Antibody Fv variants against Mesorhizobium plastocyanin

The target is plastocyanin from Mesorhizobium: MSAKIDRRLALQIGALALSAAAFGEKRAFADGKVTQIKVGKSADGSMGFDPKEVTITAGDTVEWSNETTFEHTVTPDADSTGKFEGTDSLKPKQKYSTTIKASADPIHYHCDFHPTMKGTIIVK

The starting Fv, numbered sequentially along each chain, is: VH: EVQLVQSGAEVKKPGESLKISCKGSGYNFTDSWIGWVRQMPGKGLEWMGIIYPRKSIIRYSPSFQGQVTISADKSISTAYLQWSSLKASDTAMYYCAREVYNDFVEPYFAYWGQGTLVTVSS VL: QSVLTQPPSVSGAPGQRVTISCTGSSSNIGAGVFVHWYQQLPGTAPKLLIYGNNNRPSGVPDRFSGSKSGTSASLAITGLQSEDEADYYCQSRESSNNIRVFGGGTKLTVL

Modelled complex:
């Protein structure tokens, strides 16, 4: 399921990039910031989300990139249900992206498979 | 105490179906991957596949994809390995094993069932 | 045959040191995937011996140790004892698809 969505998203992004380049809409890509979160090893050697906390502007995109050799999830915590969809399968080398809307409260998320992998998104 | 208790030995004929079980206790069954491992007589360990019961996520070894079905019933903390049509070459010991993990180490098979001997002969 | 290659057998006398190699490739051990080791005594289920390349679970003597370098891993046993006679398996994963792979196994004989 996630692989089909990723393929369709990649094709649409490719088409939008061509359109933007053709019409000088490069500023549209620059207006939407992409915040990168790596799934990898932290400085202490633990697997985790890096950065563990990010601060973004409403409407920004957050992209998780799995740099580990194990499958993970990006799952909103119970207090953050509906803030974004997440993914149940983030395989090695895969990416997952979502646009984050305004939220007065911090958005908390985790990996289902690893008991202490947690992250936070703050929307300013 | 964490325990994995497997169903008893089976003697079958080629072409018959079979479903063997692995019941987990002493931990939250839905929070761990449960794998199946084949050991043919006098041979080594072969990973067949694995299931994460909470979300029914299943991964098969390419060698076993389409050859067996892995499933689980969370309500009775039990994982299953199933054949629709056994072959003589399915004669082996079958182990279930629970994967555990922590923040620093990728998952490893920390707990093993006692094994289920399956004999398939004409 | 196995993605992870182990010698079929090794032997040693009591008190000696033996090593068991586990040779993989750039798609598993060489990609940084952890290696685990299992001991299988005759007629029993396998049991965990070493996890995460070099960690010993509680109850495993410190004469067992693991290491990893490049595309290979090694299990070392010092002060060899007769009860160490068993089959030993390394285990890792293919990094691209998370497929678990066992080595072919090594029979250790204590002379």
């Amino acid at each position: 399921m996630s692989a089909k969505i990723d393929r369709r998203l990649a094709l649409q992004i490719g088409a939008l990039a061509l359109s933007a380049a053709a019409f000088g809409e490069k500023r549209a890509f620059a207006d939407g910031k992409v915040t990168q979160i790596k799934v990898g090893k932290s400085a202490d050697g633990s697997m985790g989300f890096d950065p563990k906390e990010v601060t973004i502007t409403a409407g920004d995109t957050v992209e998780w990139s799995n740099e580990t050799t194990f499958e993970h999830t990006v799952t909103p915590d119970a207090d953050s249900t509906g803030k974004f969809e997440g993914t149940d399968s983030l395989k090695p080398k895969q990416k997952y992206s979502t646009t984050i809307k305004a939220s007065a409260d911090p958005i908390h998320y985790h990996c289902d498979f690893h008991p202490t992998m947690k992250g936070t998104i703050i929307v300013k | 105490e964490v325990q994995l208790v497997q169903s008893g030995a089976e003697v079958k004929k080629p072409g018959e179906s079979l479903k063997i079980s692995c019941k987990g206790s002493g931990y939250n069954f839905t929070d761990s991957w449960i794998g199946w491992v084949r050991q043919m007589p006098g041979k080594g360990l072969e990973w067949m596949g694995i299931i994460y019961p909470r979300k029914s996520i299943i991964r098969y070894s390419p060698s076993f994809q389409g050859q067996v079905t892995i499933s689980a019933d969370k309500s009775i903390s039990t994982a299953y390995l199933q054949w629709s049509s056994l072959k003589a070459s399915d004669t082996a010991m079958y182990y279930c094993a629970r994967e555990v993990y922590n923040d620093f180490v990728e998952p490893y098979f920390a707990y093993w069932g006692q094994g289920t001997l399956v004999t398939v002969s004409s | 045959q196995s993605v992870l290659t182990q010698p079929p057998s090794v032997s040693g006398a009591p008190g000696q040191r033996v090593t068991i190699s586990c040779t993989g490739s750039s798609s598993n051990i060489g990609a940084g995937v952890f290696v685990h080791w299992y001991q299988q005594l005759p007629g029993t289920a396998p049991k965990l011996l070493i996890y995460g390349n070099n960690n010993r679970p509680s109850g495993v003597p410190d004469r067992f140790s693991g290491s990893k370098s490049g595309t290979s891993a090694s299990l070392a046993i010092t002060g060899l004892q007769s009860e160490d006679e068993a089959d030993y398996y390394c285990q890792s994963r293919e990094s691209s698809n998370n497929i678990r792979v066992f080595g072919g196994g090594t029979k250790l004989t204590v002379l």

All structures and outcomes here are computed predictions, and no affinity has been measured.

In the first trial, heavy-chain Y52→F in CDR-H2 is predicted to strengthen binding. The tyrosine hydrogen-bonds to the backbone of target D112 and rests against target F113, whereas phenylalanine lies against both. Heavy-chain R54 gains a salt bridge to target D112, and heavy-chain Y101 stops packing against target F113. Removing the hydroxyl may let the loop settle more favorably around the aspartate. The swap is carried forward.

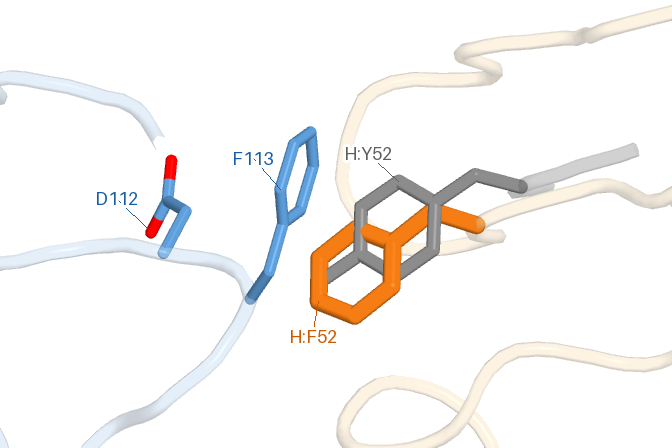
Heavy-chain Y52→F beside target D112 and F113, with the old side chain gray, the new one orange and target residues blue. Dashes in these pictures mark polar contacts in a single prediction; only those that persist from model to model count as bonds in the text.

The heavy-chain K55→R mutant, also in CDR-H2, has its predicted binding preserved. Arginine keeps the lysine's salt bridges to target D88 and D112 but loses its packing against the latter, while heavy-chain R54 gains a hydrogen bond to that residue's backbone. Either positive side chain seems to suit this acidic patch, and the running best keeps lysine.

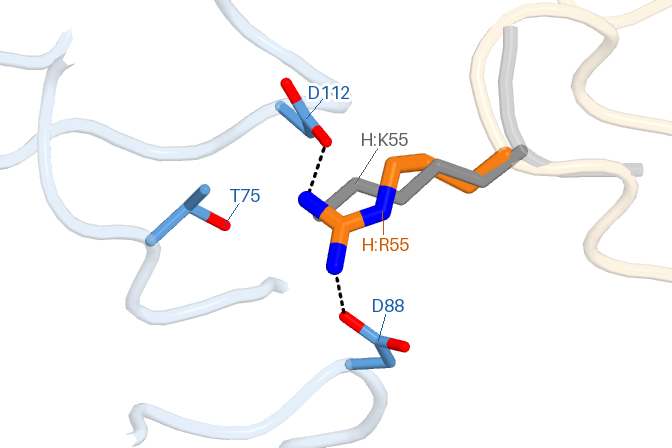
Heavy-chain K55→R with target T75, D88 and D112.

Modelled binding deteriorates after heavy-chain R59→Q in CDR-H2. Arginine pairs with target E71, although it also sits near the positive target K91. Glutamine finds no lasting contact, and light-chain N98 stops leaning on target E71. The salt bridge apparently outweighs the nearby repulsion, and arginine stays.

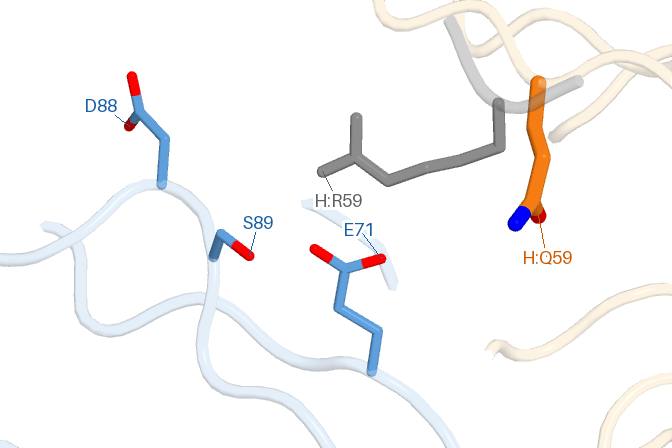
Heavy-chain R59→Q with target E71, D88 and S89.

The heavy-chain Y101→F variant in CDR-H3 has a computed affinity similar to that of the running best. Tyrosine lies against target H114 and P115, and phenylalanine keeps only the histidine contact. Neither the hydroxyl nor the proline contact appears to add much. The swap is not kept.

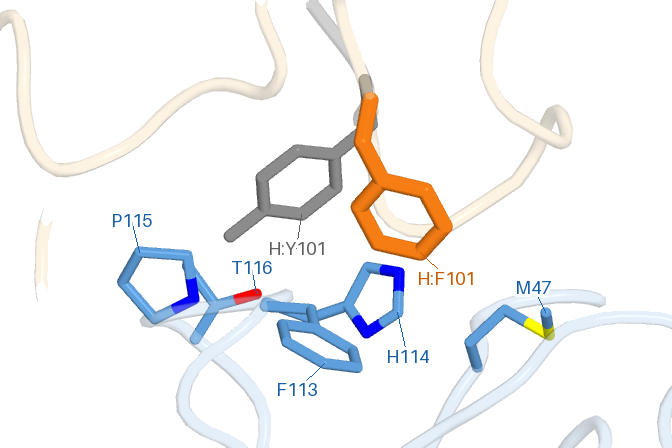
Heavy-chain Y101→F with target F113, H114 and P115.

Given light-chain S95→A in CDR-L3, binding is expected to be essentially unaltered. Serine sits against target T69, while alanine only grazes target T69 and P92. This small contact seems to matter little, and serine remains.

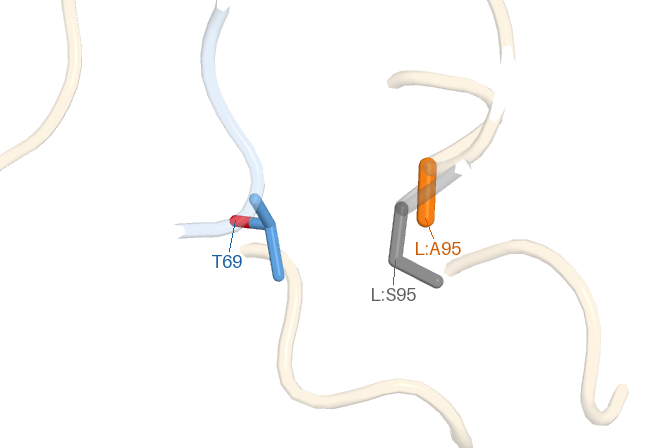
Light-chain S95→A beside target T69.

As a result of heavy-chain K55→A, a great deal of predicted affinity is lost. Alanine has neither the reach nor the charge that lets lysine bridge target D88 and D112. The variant cannot be placed reliably on the target, so its contacts are unknown. Since arginine is tolerated here, the missing positive charge is the likely cause. Lysine is retained.

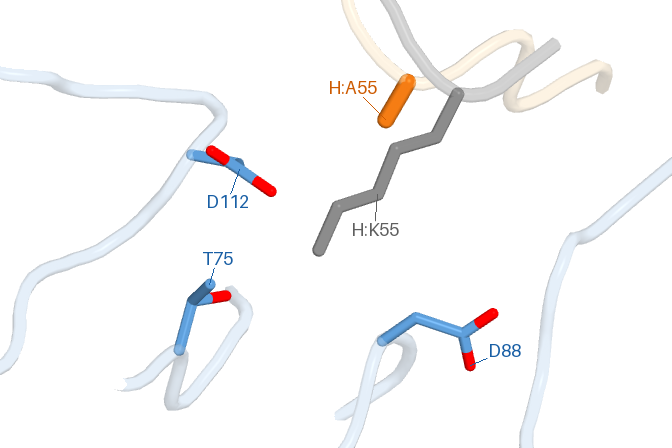
Heavy-chain K55→A with target T75, D88 and D112.

In the next trial, heavy-chain P107→R in CDR-H3 is predicted to weaken binding. Proline rests on target F70, whereas arginine hydrogen-bonds to target H114 and the backbone of target F113. Meanwhile heavy-chain D103 loses its backbone hydrogen bond with target M47, and light-chain V33 and N98 come away from target T69 and F70, respectively. Replacing a compact, rigid residue with a long, flexible one may disturb the surrounding fit more than the new bonds repay. Proline stays.

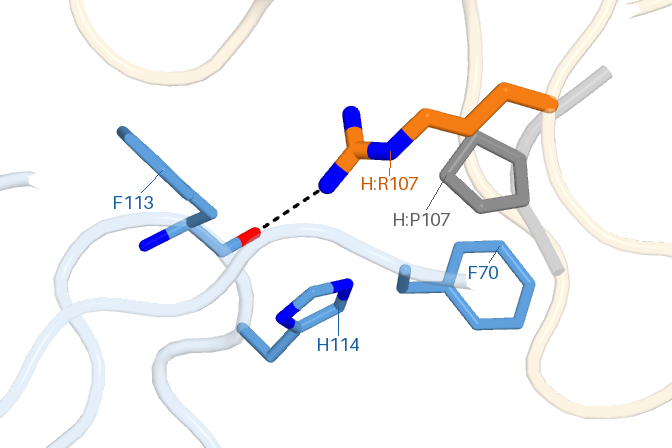
Heavy-chain P107→R with target F70, F113 and H114.

The light-chain S96→W mutant in CDR-L3 preserves modelled binding. Serine just brushes target P92, and even the much larger tryptophan only skims target K91 and P92. The position seems to lie at the rim, where a ring has little to bury itself against. The running best is unchanged.

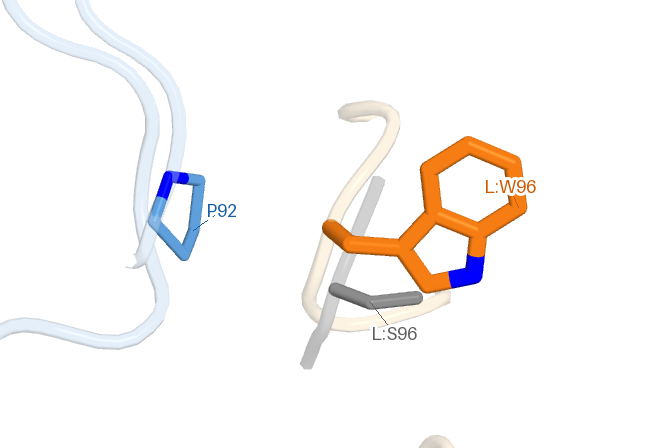
Light-chain S96→W beside target P92.

Predicted binding deteriorates sharply after heavy-chain F52→N. The phenylalanine covers target D112 and F113, but the asparagine variant yields no dependable structure of the complex for comparison. Both tyrosine and phenylalanine contact target F113, which suggests that a small polar amide cannot replace their broad aromatic surface. Phenylalanine is retained.

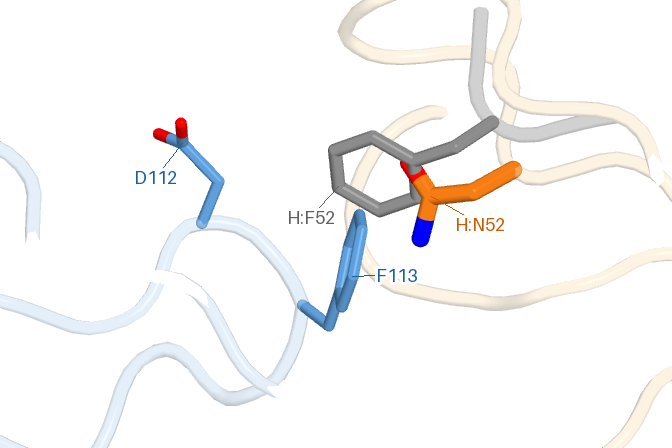
Heavy-chain F52→N with target D112 and F113.

The light-chain N97→E variant in CDR-L3 has a higher computed affinity than the running best. Asparagine has no stable partner on the target, while glutamate forms a salt bridge with target K91. Heavy-chain R54 also gains a hydrogen bond to the backbone of target D112. The added length and negative charge probably put an idle position to use, and the swap joins heavy-chain Y52→F in the running best.

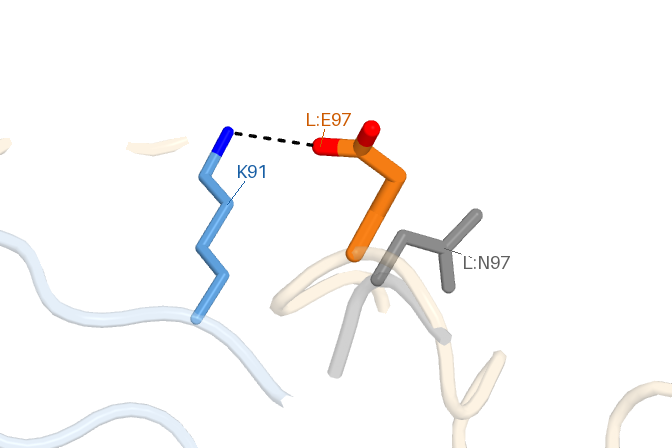
Light-chain N97→E beside target K91.

Given heavy-chain I57→K in CDR-H2, binding is expected to diminish. Isoleucine fits against target D88 and F113. Lysine keeps only the contact with the ring and makes no salt bridge to the aspartate, and heavy-chain R54 loses its hydrogen bond to the target D112 backbone. Despite the acid nearby, this position appears to favor branched, nonpolar bulk. The swap is dropped.

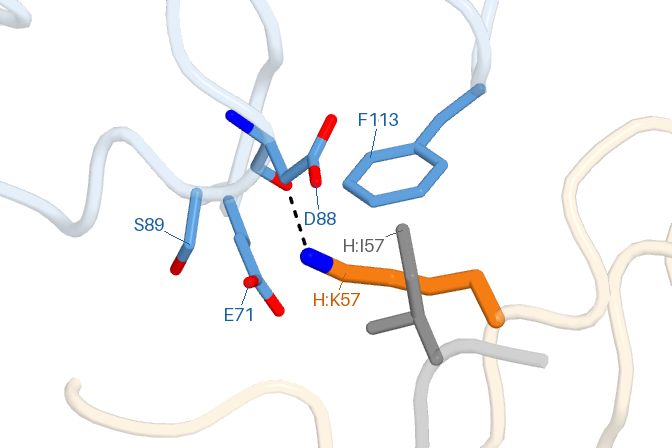
Heavy-chain I57→K with target E71, D88, S89 and F113.

With heavy-chain K55→R, now tried alongside light-chain E97, predicted affinity is neither gained nor lost. Arginine again keeps the salt bridges to target D88 and D112, and this time adds a hydrogen bond to target T75. That bond brings no evident benefit, consistent with charge being the main requirement. Lysine again stays.

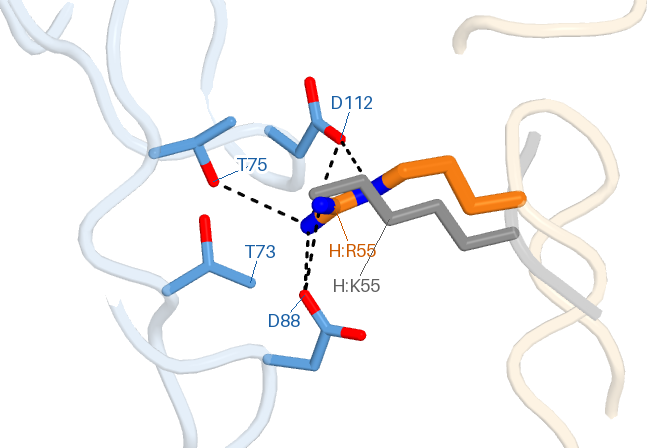
Heavy-chain K55→R with target T73, T75, D88 and D112.

At the neighboring position, heavy-chain R54→K is predicted to strengthen binding. Both residues form a salt bridge with target D112, but lysine packs against it where arginine hydrogen-bonds to its backbone. Heavy-chain K55 also settles against target D88, and heavy-chain F104 against target D44. The slimmer charged group may allow a closer fit at the acidic patch. The swap is carried forward.

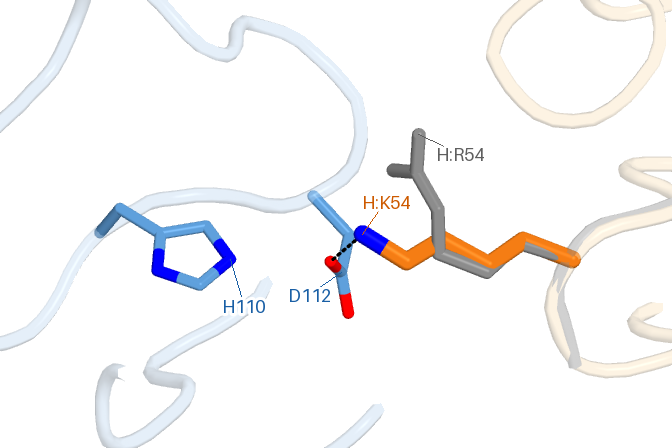
Heavy-chain R54→K with target H110 and D112.

In the light-chain S96→L mutant, computed binding is preserved. Serine makes only glancing contact with target K91 and P92. Leucine reaches target K93, but heavy-chain K55 loses its packing against target D88. As with tryptophan, extra bulk here shows no net advantage, and serine remains.

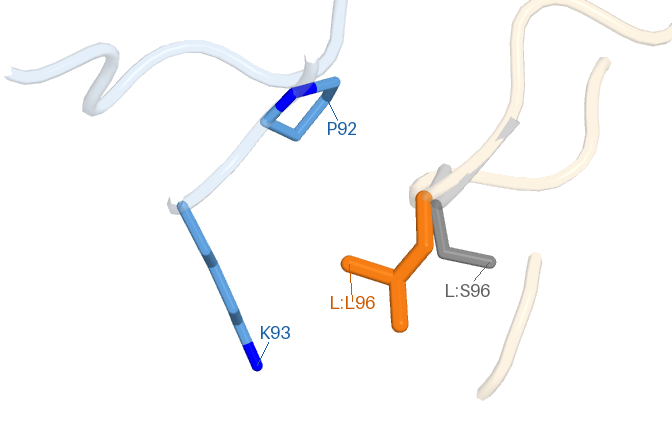
Light-chain S96→L with target P92 and K93.

Modelled binding deteriorates after light-chain N98→E in CDR-L3. Asparagine nestles against target F70 and E71 and hydrogen-bonds to the latter. Glutamate still touches target E71 and bonds to its backbone, but it leaves target F70 and brings negative charges together. Light-chain R93 loses a hydrogen bond to target T69 and light-chain E97 loses its salt bridge to target K91, though heavy-chain K55 gains packing against target D112. Repulsion plausibly unsettles CDR-L3, and the swap is dropped.

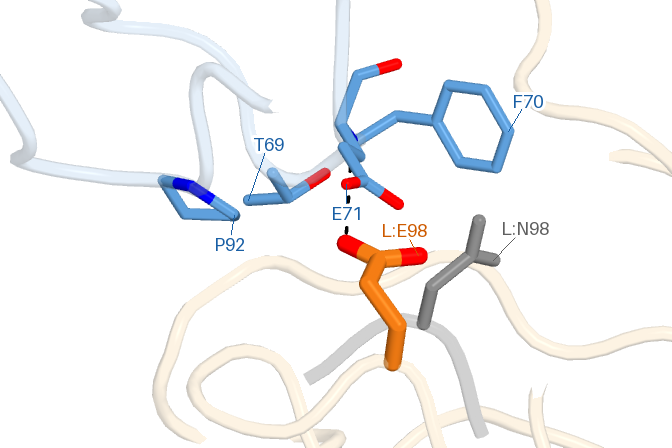
Light-chain N98→E with target T69, F70, E71 and P92.

The heavy-chain F104→S variant in CDR-H3 has a predicted affinity similar to that of the running best. The ring lies across target D44, G45 and S46, whereas serine scarcely reaches target M47. Heavy-chain D103 loses its hydrogen bonds to target M47 and T116. In return, heavy-chain V105 meets target M47, and heavy-chain K55 bonds to target T75 and packs against target D112. These gains may offset the losses, though the contacts do not clearly explain the result. Phenylalanine stays.

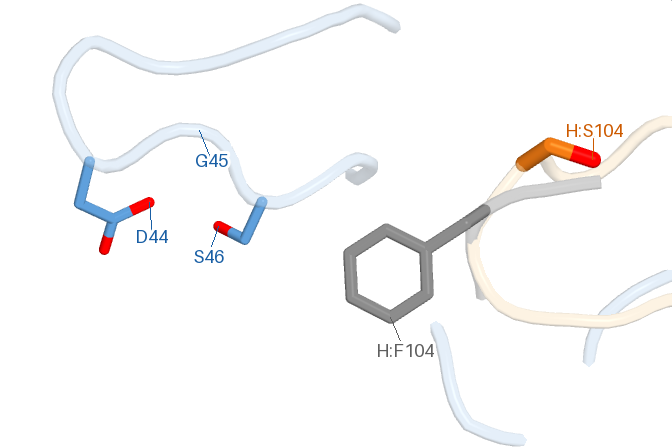
Heavy-chain F104→S with target D44, G45 and S46.

The best design overall carries heavy-chain Y52→F, heavy-chain R54→K and light-chain N97→E. It is predicted to bind far better than the starting Fv, with moderate confidence in the modelled interface.

Its sequence is: VH: EVQLVQSGAEVKKPGESLKISCKGSGYNFTDSWIGWVRQMPGKGLEWMGIIFPKKSIIRYSPSFQGQVTISADKSISTAYLQWSSLKASDTAMYYCAREVYNDFVEPYFAYWGQGTLVTVSS VL: QSVLTQPPSVSGAPGQRVTISCTGSSSNIGAGVFVHWYQQLPGTAPKLLIYGNNNRPSGVPDRFSGSKSGTSASLAITGLQSEDEADYYCQSRESSENIRVFGGGTKLTVL

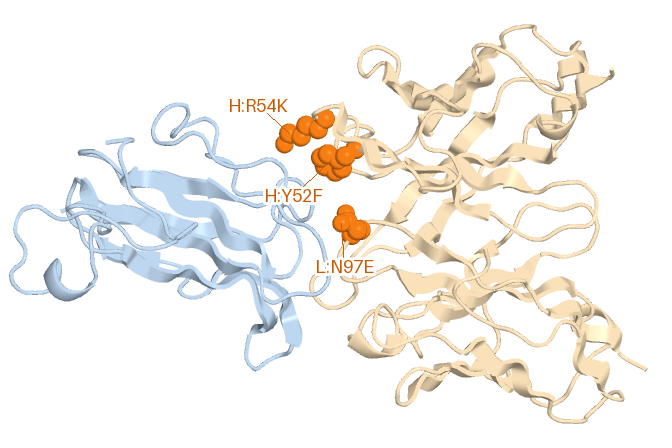
The whole final complex, with the target pale blue, the binder pale orange and the side chains that differ from the start as orange spheres.

The predictions favor a CDR-H2 that combines positive charge with nonpolar packing. Facing target D88 and D112, they prefer lysine to arginine at heavy-chain 54 and accept either at heavy-chain 55. Against target F113, they favor phenylalanine at heavy-chain 52 and isoleucine at heavy-chain 57, alongside the untested heavy-chain W33. Around target F70 and E71, they favor heavy-chain R59, the compact heavy-chain P107 and the neutral light-chain N98, with glutamate at light-chain 97 to meet target K91.

The largest predicted losses come from alanine at heavy-chain 55 and asparagine at heavy-chain 52, so that charge and that ring are the first things to protect. The predictions also discourage removing the charge at heavy-chain 59, placing long positive side chains at heavy-chain 57 or 107, and setting an acid beside target E71 at light-chain 98. The swaps tried at heavy-chain 101 and 104 and at light-chain 95 and 96 are tolerated but offer no predicted gain.